Stepwise mutation of a nanobody against a Pseudomonas Sel1 repeat protein

The surface covered by the nanobody was mostly helical, combining nonpolar and aromatic side chains with several acidic ones. It belonged to a Sel1 repeat family protein from an unclassified Pseudomonas. All structures and changes in binding described here were computed, and none was measured.

Target sequence: MKASAENGYPLAMMGLAAIMIEKNDLASFRNWNEKAADSSYVEGVFGYASYIGEENSKYGFAFDPIKSYALLSNLLELNGGGNVVRDVNDTLPDIEKNMSKEHIEKAKELAKAWKANHPPLSFFPDKLGY

Starting nanobody: QVQLQESGGGLVQAGGSLRLSCAGSGRLSRFYSIAWFRQAPGKEREFVSSITTLGDSTVYRDSVKGRFTIARDNAANAVYLQMNSLKPEDTAVYYCAASYIRFVPDYWGQGTQVTVSS

Computed backbone of the complex, before any changes:
Amino acid sequence: MKASAENGYPLAMMGLAAIMIEKNDLASFRNWNEKAADSSYVEGVFGYASYIGEENSKYGFAFDPIKSYALLSNLLELNGGGNVVRDVNDTLPDIEKNMSKEHIEKAKELAKAWKANHPPLSFFPDKLGY
Amino acid sequence: QVQLQESGGGLVQAGGSLRLSCAGSGRLSRFYSIAWFRQAPGKEREFVSSITTLGDSTVYRDSVKGRFTIARDNAANAVYLQMNSLKPEDTAVYYCAASYIRFVPDYWGQGTQVTVSS
Repeated sequence: MKASAENGYPLAMMGLAAIMIEKNDLASFRNWNEKAADSSYVEGVFGYASYIGEENSKYGFAFDPIKSYALLSNLLELNGGGNVVRDVNDTLPDIEKNMSKEHIEKAKELAKAWKANHPPLSFFPDKLGY
Repeated sequence: QVQLQESGGGLVQAGGSLRLSCAGSGRLSRFYSIAWFRQAPGKEREFVSSITTLGDSTVYRDSVKGRFTIARDNAANAVYLQMNSLKPEDTAVYYCAASYIRFVPDYWGQGTQVTVSS
């Protein structure tokens, strides 16, 4: 498959996200990011989990730390994603400090349900060292 | 809230070197990408270099390739921009930016001035 128009979809989607922010179309940006996460693109999952894990998001994401933890923990299962796995492992303990044991267990259940209902994790096709 | 602070700027003669540092009040590893931008007087802010968590993948503006090197040090919680063979056209305020998604800077530093005299 060439890096032409078809391989340009993920790059075009990233360009659209930047345009939405530039035009202050935050509703479209939130929807774009959620859909990228639903498609299990690693950068989409990472971004969405990070935004919903912040209180008072400047992009208007609803704060959901249980879901944030769940989605980040699923990234630990990446094969060949070494630096992403390392960085997630560095971050999760800080998040856990602000969660009860009950919320952590709920996040683990949610992580399992998410994996069962979504495609396997994948990277955008154009990760050629940019 | 994460606050970013650049340091290492200054006045240097053409051909000289500077190392810029970007430090964060929180873990920089929480971000998918850390990037350097610069803005010269009367010009738009422009991309210089970035580094991502994915394989410590790096990108450089063509005009700085081979002269500038970006590196991440998670233990020091910092990102560095080593600038060698500096030219007067490199004169600008340099900003670091942190992103959860590439091309979407979520946080910006205050900037550090780099001035390259001929």

Residues were numbered sequentially along each chain, without an antibody numbering scheme. Each step mutated the best design so far, called the incumbent, and was compared with it.

The first step combined Y to R at position 100 with I to A at position 101, and the binder showed a large loss of predicted affinity. In the incumbent's CDR3, Y100 lay against target S50, Y51 and E54 and hydrogen-bonded to E54, while I101 contacted target M14, W32, G47 and Y51. The variant could not be placed reliably, and the two effects could not be separated.

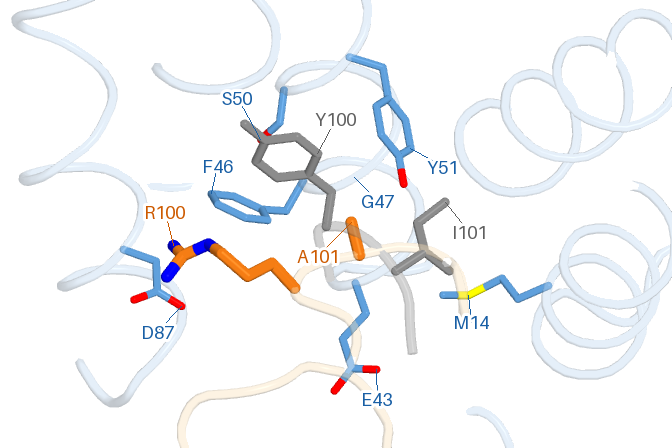
Y to R at position 100 and I to A at position 101 near target M14, G47, S50 and Y51, with old side chains gray, new ones orange and target residues blue. Each close-up shows one of several predicted models, with close polar atoms joined by dashes; a bond that most other predictions lack is treated as absent in the text.

Mutating Y to K at position 100 produced equivalent predicted binding. The lysine still lay along target S50, Y51 and E54, and a salt bridge to E54 replaced the hydrogen bond. Its long carbon chain and charged tip plausibly stood in for the ring and hydroxyl. The incumbent was retained.

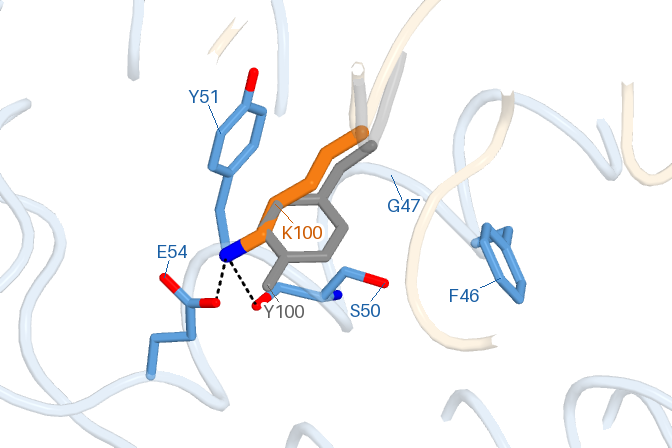
Y to K at position 100, with target S50, Y51 and E54.

With R to H at position 27 and Y to L at position 100, modelled affinity decreased. In CDR1, R27 had formed a salt bridge with target D94 and a hydrogen bond to the D90 backbone, whereas histidine merely rested against D90. Leucine kept target S50 and Y51 but lost E54. Both mutations removed polar bonds to acidic residues, so either could have been responsible.

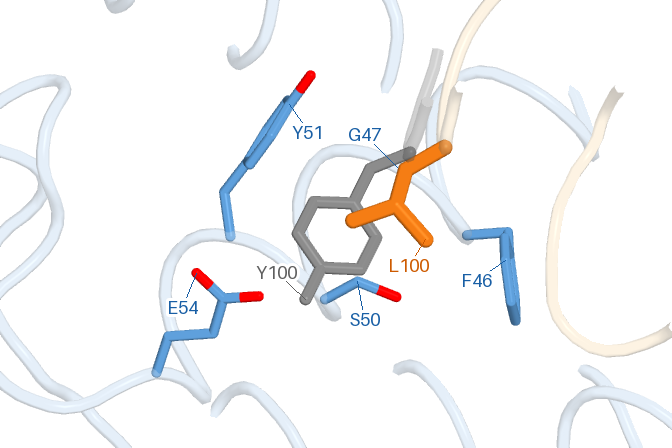
Y to L at position 100, with target S50, Y51 and E54.

The model suggested that Y to F at position 107 did not affect recognition of the target. Without its hydroxyl, this CDR3 residue lost a hydrogen bond to target E54 and only grazed E54 and K58. That bond apparently contributed little, and the incumbent stayed.

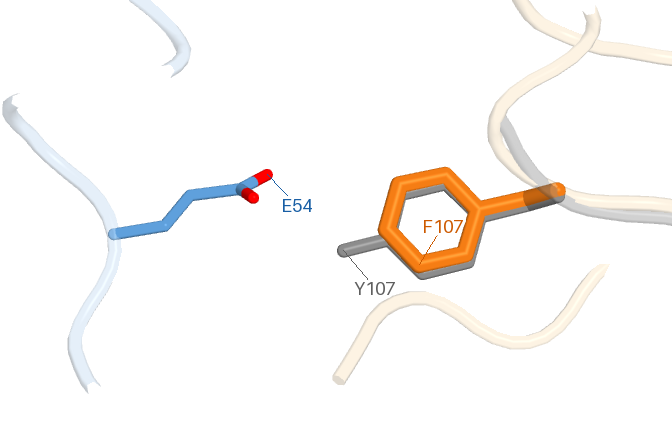
Y to F at position 107, with target E54.

After Y to N at position 100 and V to I at position 104, the binder was expected to lose much of the incumbent's affinity. V104 had sat against target I21, F29 and Y59. Asparagine may have been too short to replace tyrosine, or isoleucine too bulky for that patch, but the model gave no dependable arrangement to decide between these readings.

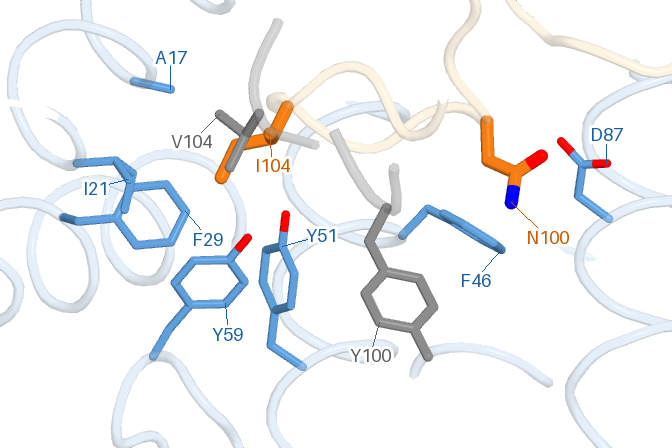
Y to N at position 100 and V to I at position 104, with target I21, F29, Y51 and Y59.

The binder carrying I to M at position 101 showed essentially no change in predicted affinity. Methionine kept target M14, G47 and Y51 and exchanged W32 for N33. The site seemed to accept a flexible nonpolar chain as readily as a branched one, and the mutation was not adopted.

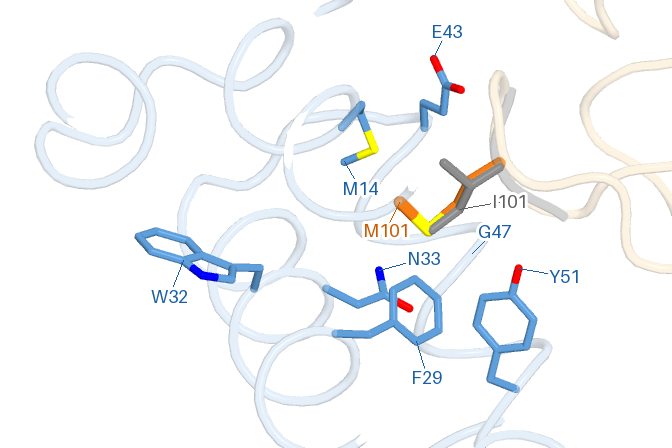
I to M at position 101, with target M14, W32, N33, G47 and Y51.

Pairing R to E at position 27 with Y to F at position 100 produced looser predicted binding. Glutamate lost the arginine's bonds and brought negative charge near target D94. Phenylalanine preserved the packing on target S50, Y51 and E54 but could not hydrogen-bond to E54. The charge reversal was a plausible cause, although it was not tested alone.

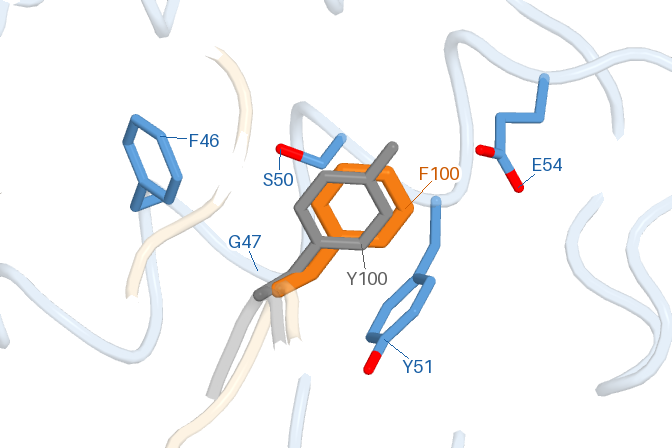
Y to F at position 100, with target S50, Y51 and E54.

For the variant with R to E at position 30 and P to T at position 105, computed affinity fell sharply. R30 in CDR1 had only brushed target F46, S50 and T91, while the backbone of P105 in CDR3 hydrogen-bonded to target Y59. No trustworthy complex emerged. Added negative charge beside an acidic surface, or the loss of proline's rigidity, might have been the cause.

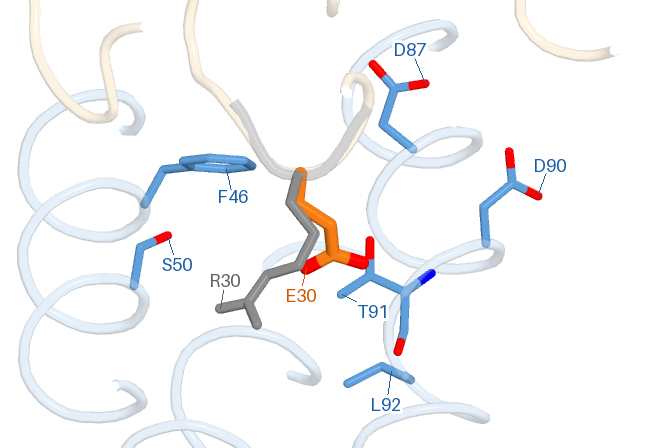
R to E at position 30, overlaid on the earlier design's pose, with target F46, S50, D90 and T91.

The model indicated that Y to T at position 100 severely hindered recognition. The contacts of Y100 with target S50, Y51 and E54 gave way to an uncertain binding mode. This single mutation isolated the position's importance and, alongside the tolerated lysine, suggested that a short, branched side chain could not span the site.

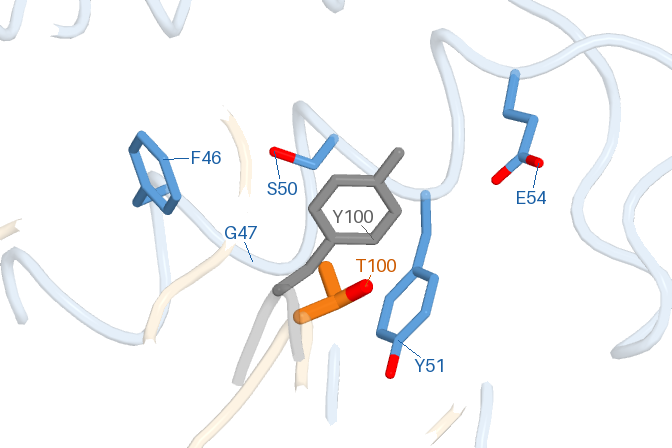
Y to T at position 100, with target S50, Y51 and E54.

After S to Q at position 29, the binder was predicted to gain affinity over the incumbent. Serine in CDR1 had simply touched target D87. Glutamine lay against both D87 and D90 and hydrogen-bonded to each, probably because its longer side chain brought an amide within their reach. This variant became the incumbent.

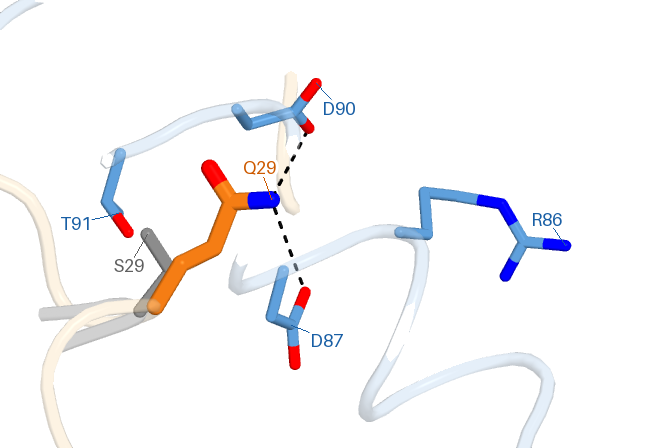
S to Q at position 29, with target D87, D90 and T91.

The binder carrying R to Y at position 30 and Y to R at position 32 showed a loss of modelled affinity. Position 30 traded the salt bridge it now made with target E54 for a hydrogen bond to D94. Position 32, also in CDR1, gained salt bridges to target E43 and D126 but lost its packing on F46. Binder Q29 also lost its hydrogen bond to D87. The new charge pairs apparently did not repay these losses.

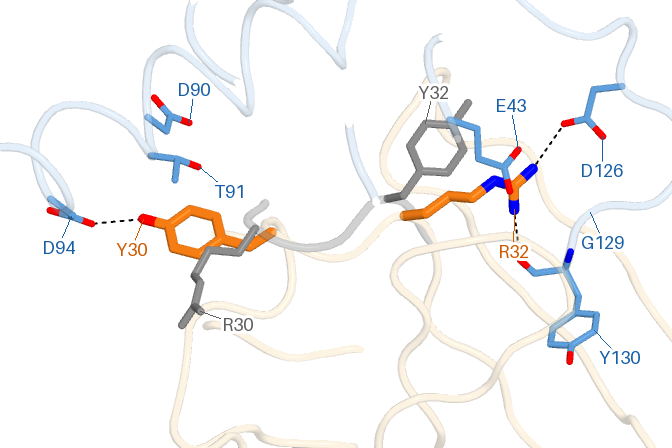
R to Y at position 30 and Y to R at position 32, with target E43, T91, D94 and D126.

Introducing I to W at position 101 and R to P at position 102 produced far looser predicted binding. Tryptophan kept target Y51 but otherwise shifted to A17, A36 and G44. Proline touched target M14 and gave up the salt bridge and backbone hydrogen bond that R102 had made with E43. Bulk, lost charge and an altered CDR3 shape could each have contributed.

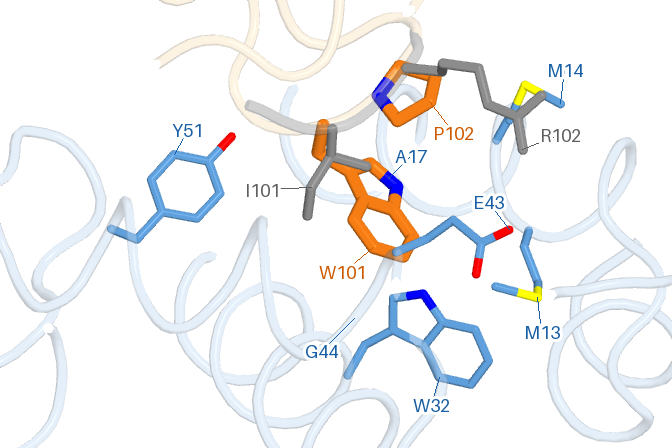
I to W at position 101 and R to P at position 102, with target M14, A17, E43, G44 and Y51.

With I to A at position 101 and F to G at position 103, predicted affinity increased. Alanine retained only target Y51, and glycine gave up the phenylalanine's packing on L11 and M14, barely reaching A18. Binder Y32 gained a hydrogen bond to target E43 and binder D106 settled against Y59, while R102 kept its salt bridge to E43 but lost its other contacts there. These contacts did not readily explain the gain, though smaller residues may have let CDR3 sit more comfortably. Both mutations were carried forward. Alanine at 101 was thus acceptable here, although it had been part of the large loss in the first step.

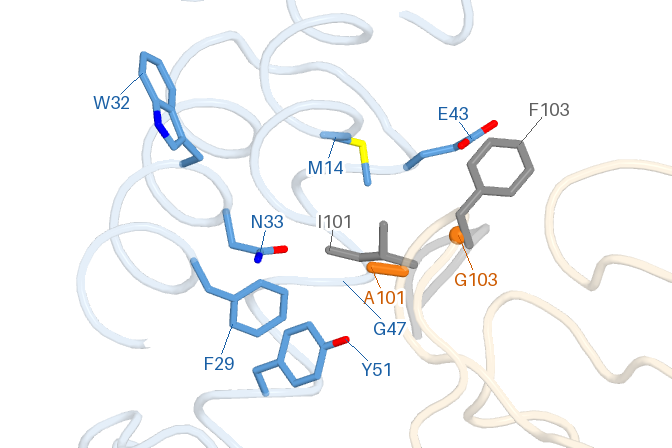
I to A at position 101 and F to G at position 103, with target M14, W32, G47 and Y51.

The model suggested that Y to M at position 32 with P to Y at position 105 left recognition unaffected. Methionine kept the packing on target E43 and F46 without the hydrogen bond to E43. P105 had by then only skimmed target Y59, and tyrosine found no stable contact. Neither the hydroxyl at 32 nor the proline seemed essential in this background, and the incumbent was kept.

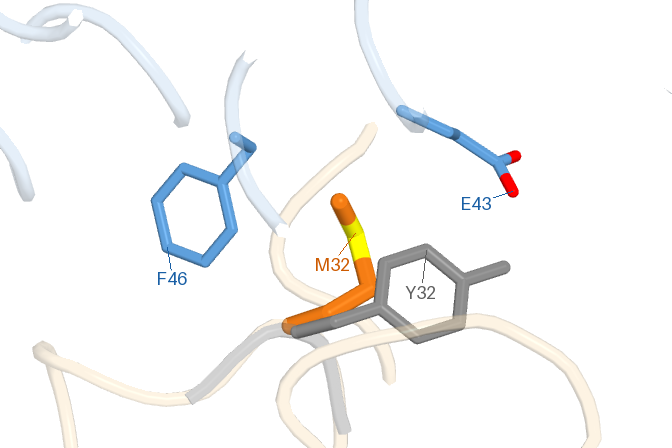
Y to M at position 32, with target E43 and F46.

After T to S at position 53 and L to F at position 54, both in CDR2, the binder was expected to exceed the incumbent in affinity. Threonine had only lightly touched target N83, V84 and D87, whereas serine rested on N83 and hydrogen-bonded to D87. Phenylalanine kept the leucine's contacts with target E43, F46 and V84 and added V42. Better hydroxyl placement and fuller nonpolar coverage were both plausible contributors, and the pair was adopted.

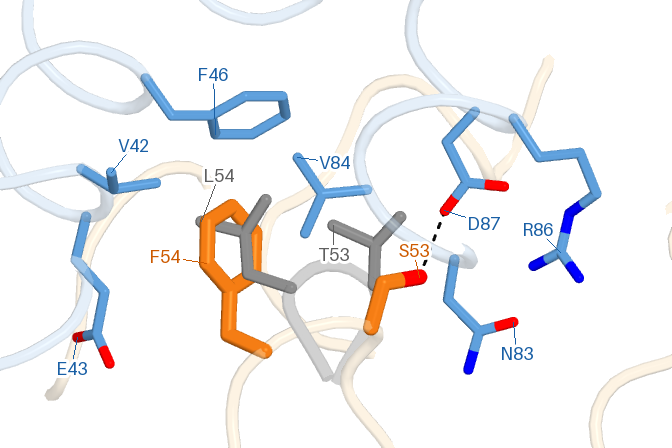
T to S at position 53 and L to F at position 54, with target V42, E43, F46, N83, V84 and D87.

The resulting design was the best overall, with a confidently modelled interface and far stronger predicted binding than the start. It carried Q29, S53, F54, A101 and G103.

Final nanobody: QVQLQESGGGLVQAGGSLRLSCAGSGRLQRFYSIAWFRQAPGKEREFVSSITSFGDSTVYRDSVKGRFTIARDNAANAVYLQMNSLKPEDTAVYYCAASYARGVPDYWGQGTQVTVSS

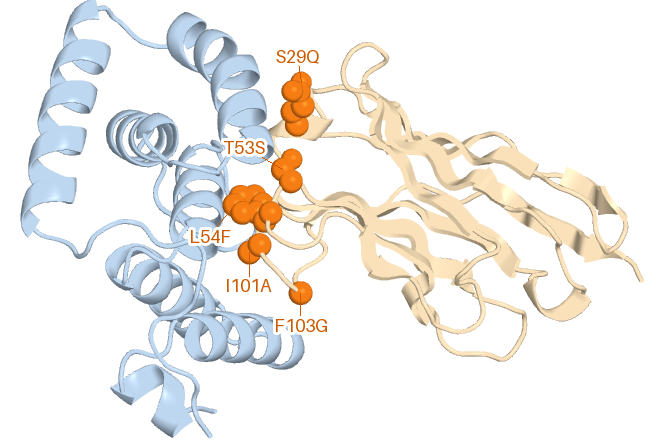
The final complex, with the target pale blue, the binder pale orange and side chains that differ from the start as orange spheres.

The predictions favored polar and basic groups facing the target's acidic helix, with binder Q29 bonding to D87 and D90, S53 and framework R72 to D87, and R27 to D94. They favored packing on target F46 from a tyrosine or methionine at binder position 32 and, together with S53, a phenylalanine at 54. In CDR3, position 100 did best with tyrosine or lysine, long enough to lie along target Y51 and bond to E54. Small residues at 101 and 103 were favored as a pair, while R102 paired with target E43, V104 packed on A18 and F29, and D106 bonded to Y51, K58 and Y59. The clearest choice to avoid was threonine at 100. Glutamate at 27 or 30, tryptophan at 101 and proline at 102 also appeared in designs predicted to bind more weakly, though each was tested only alongside another mutation.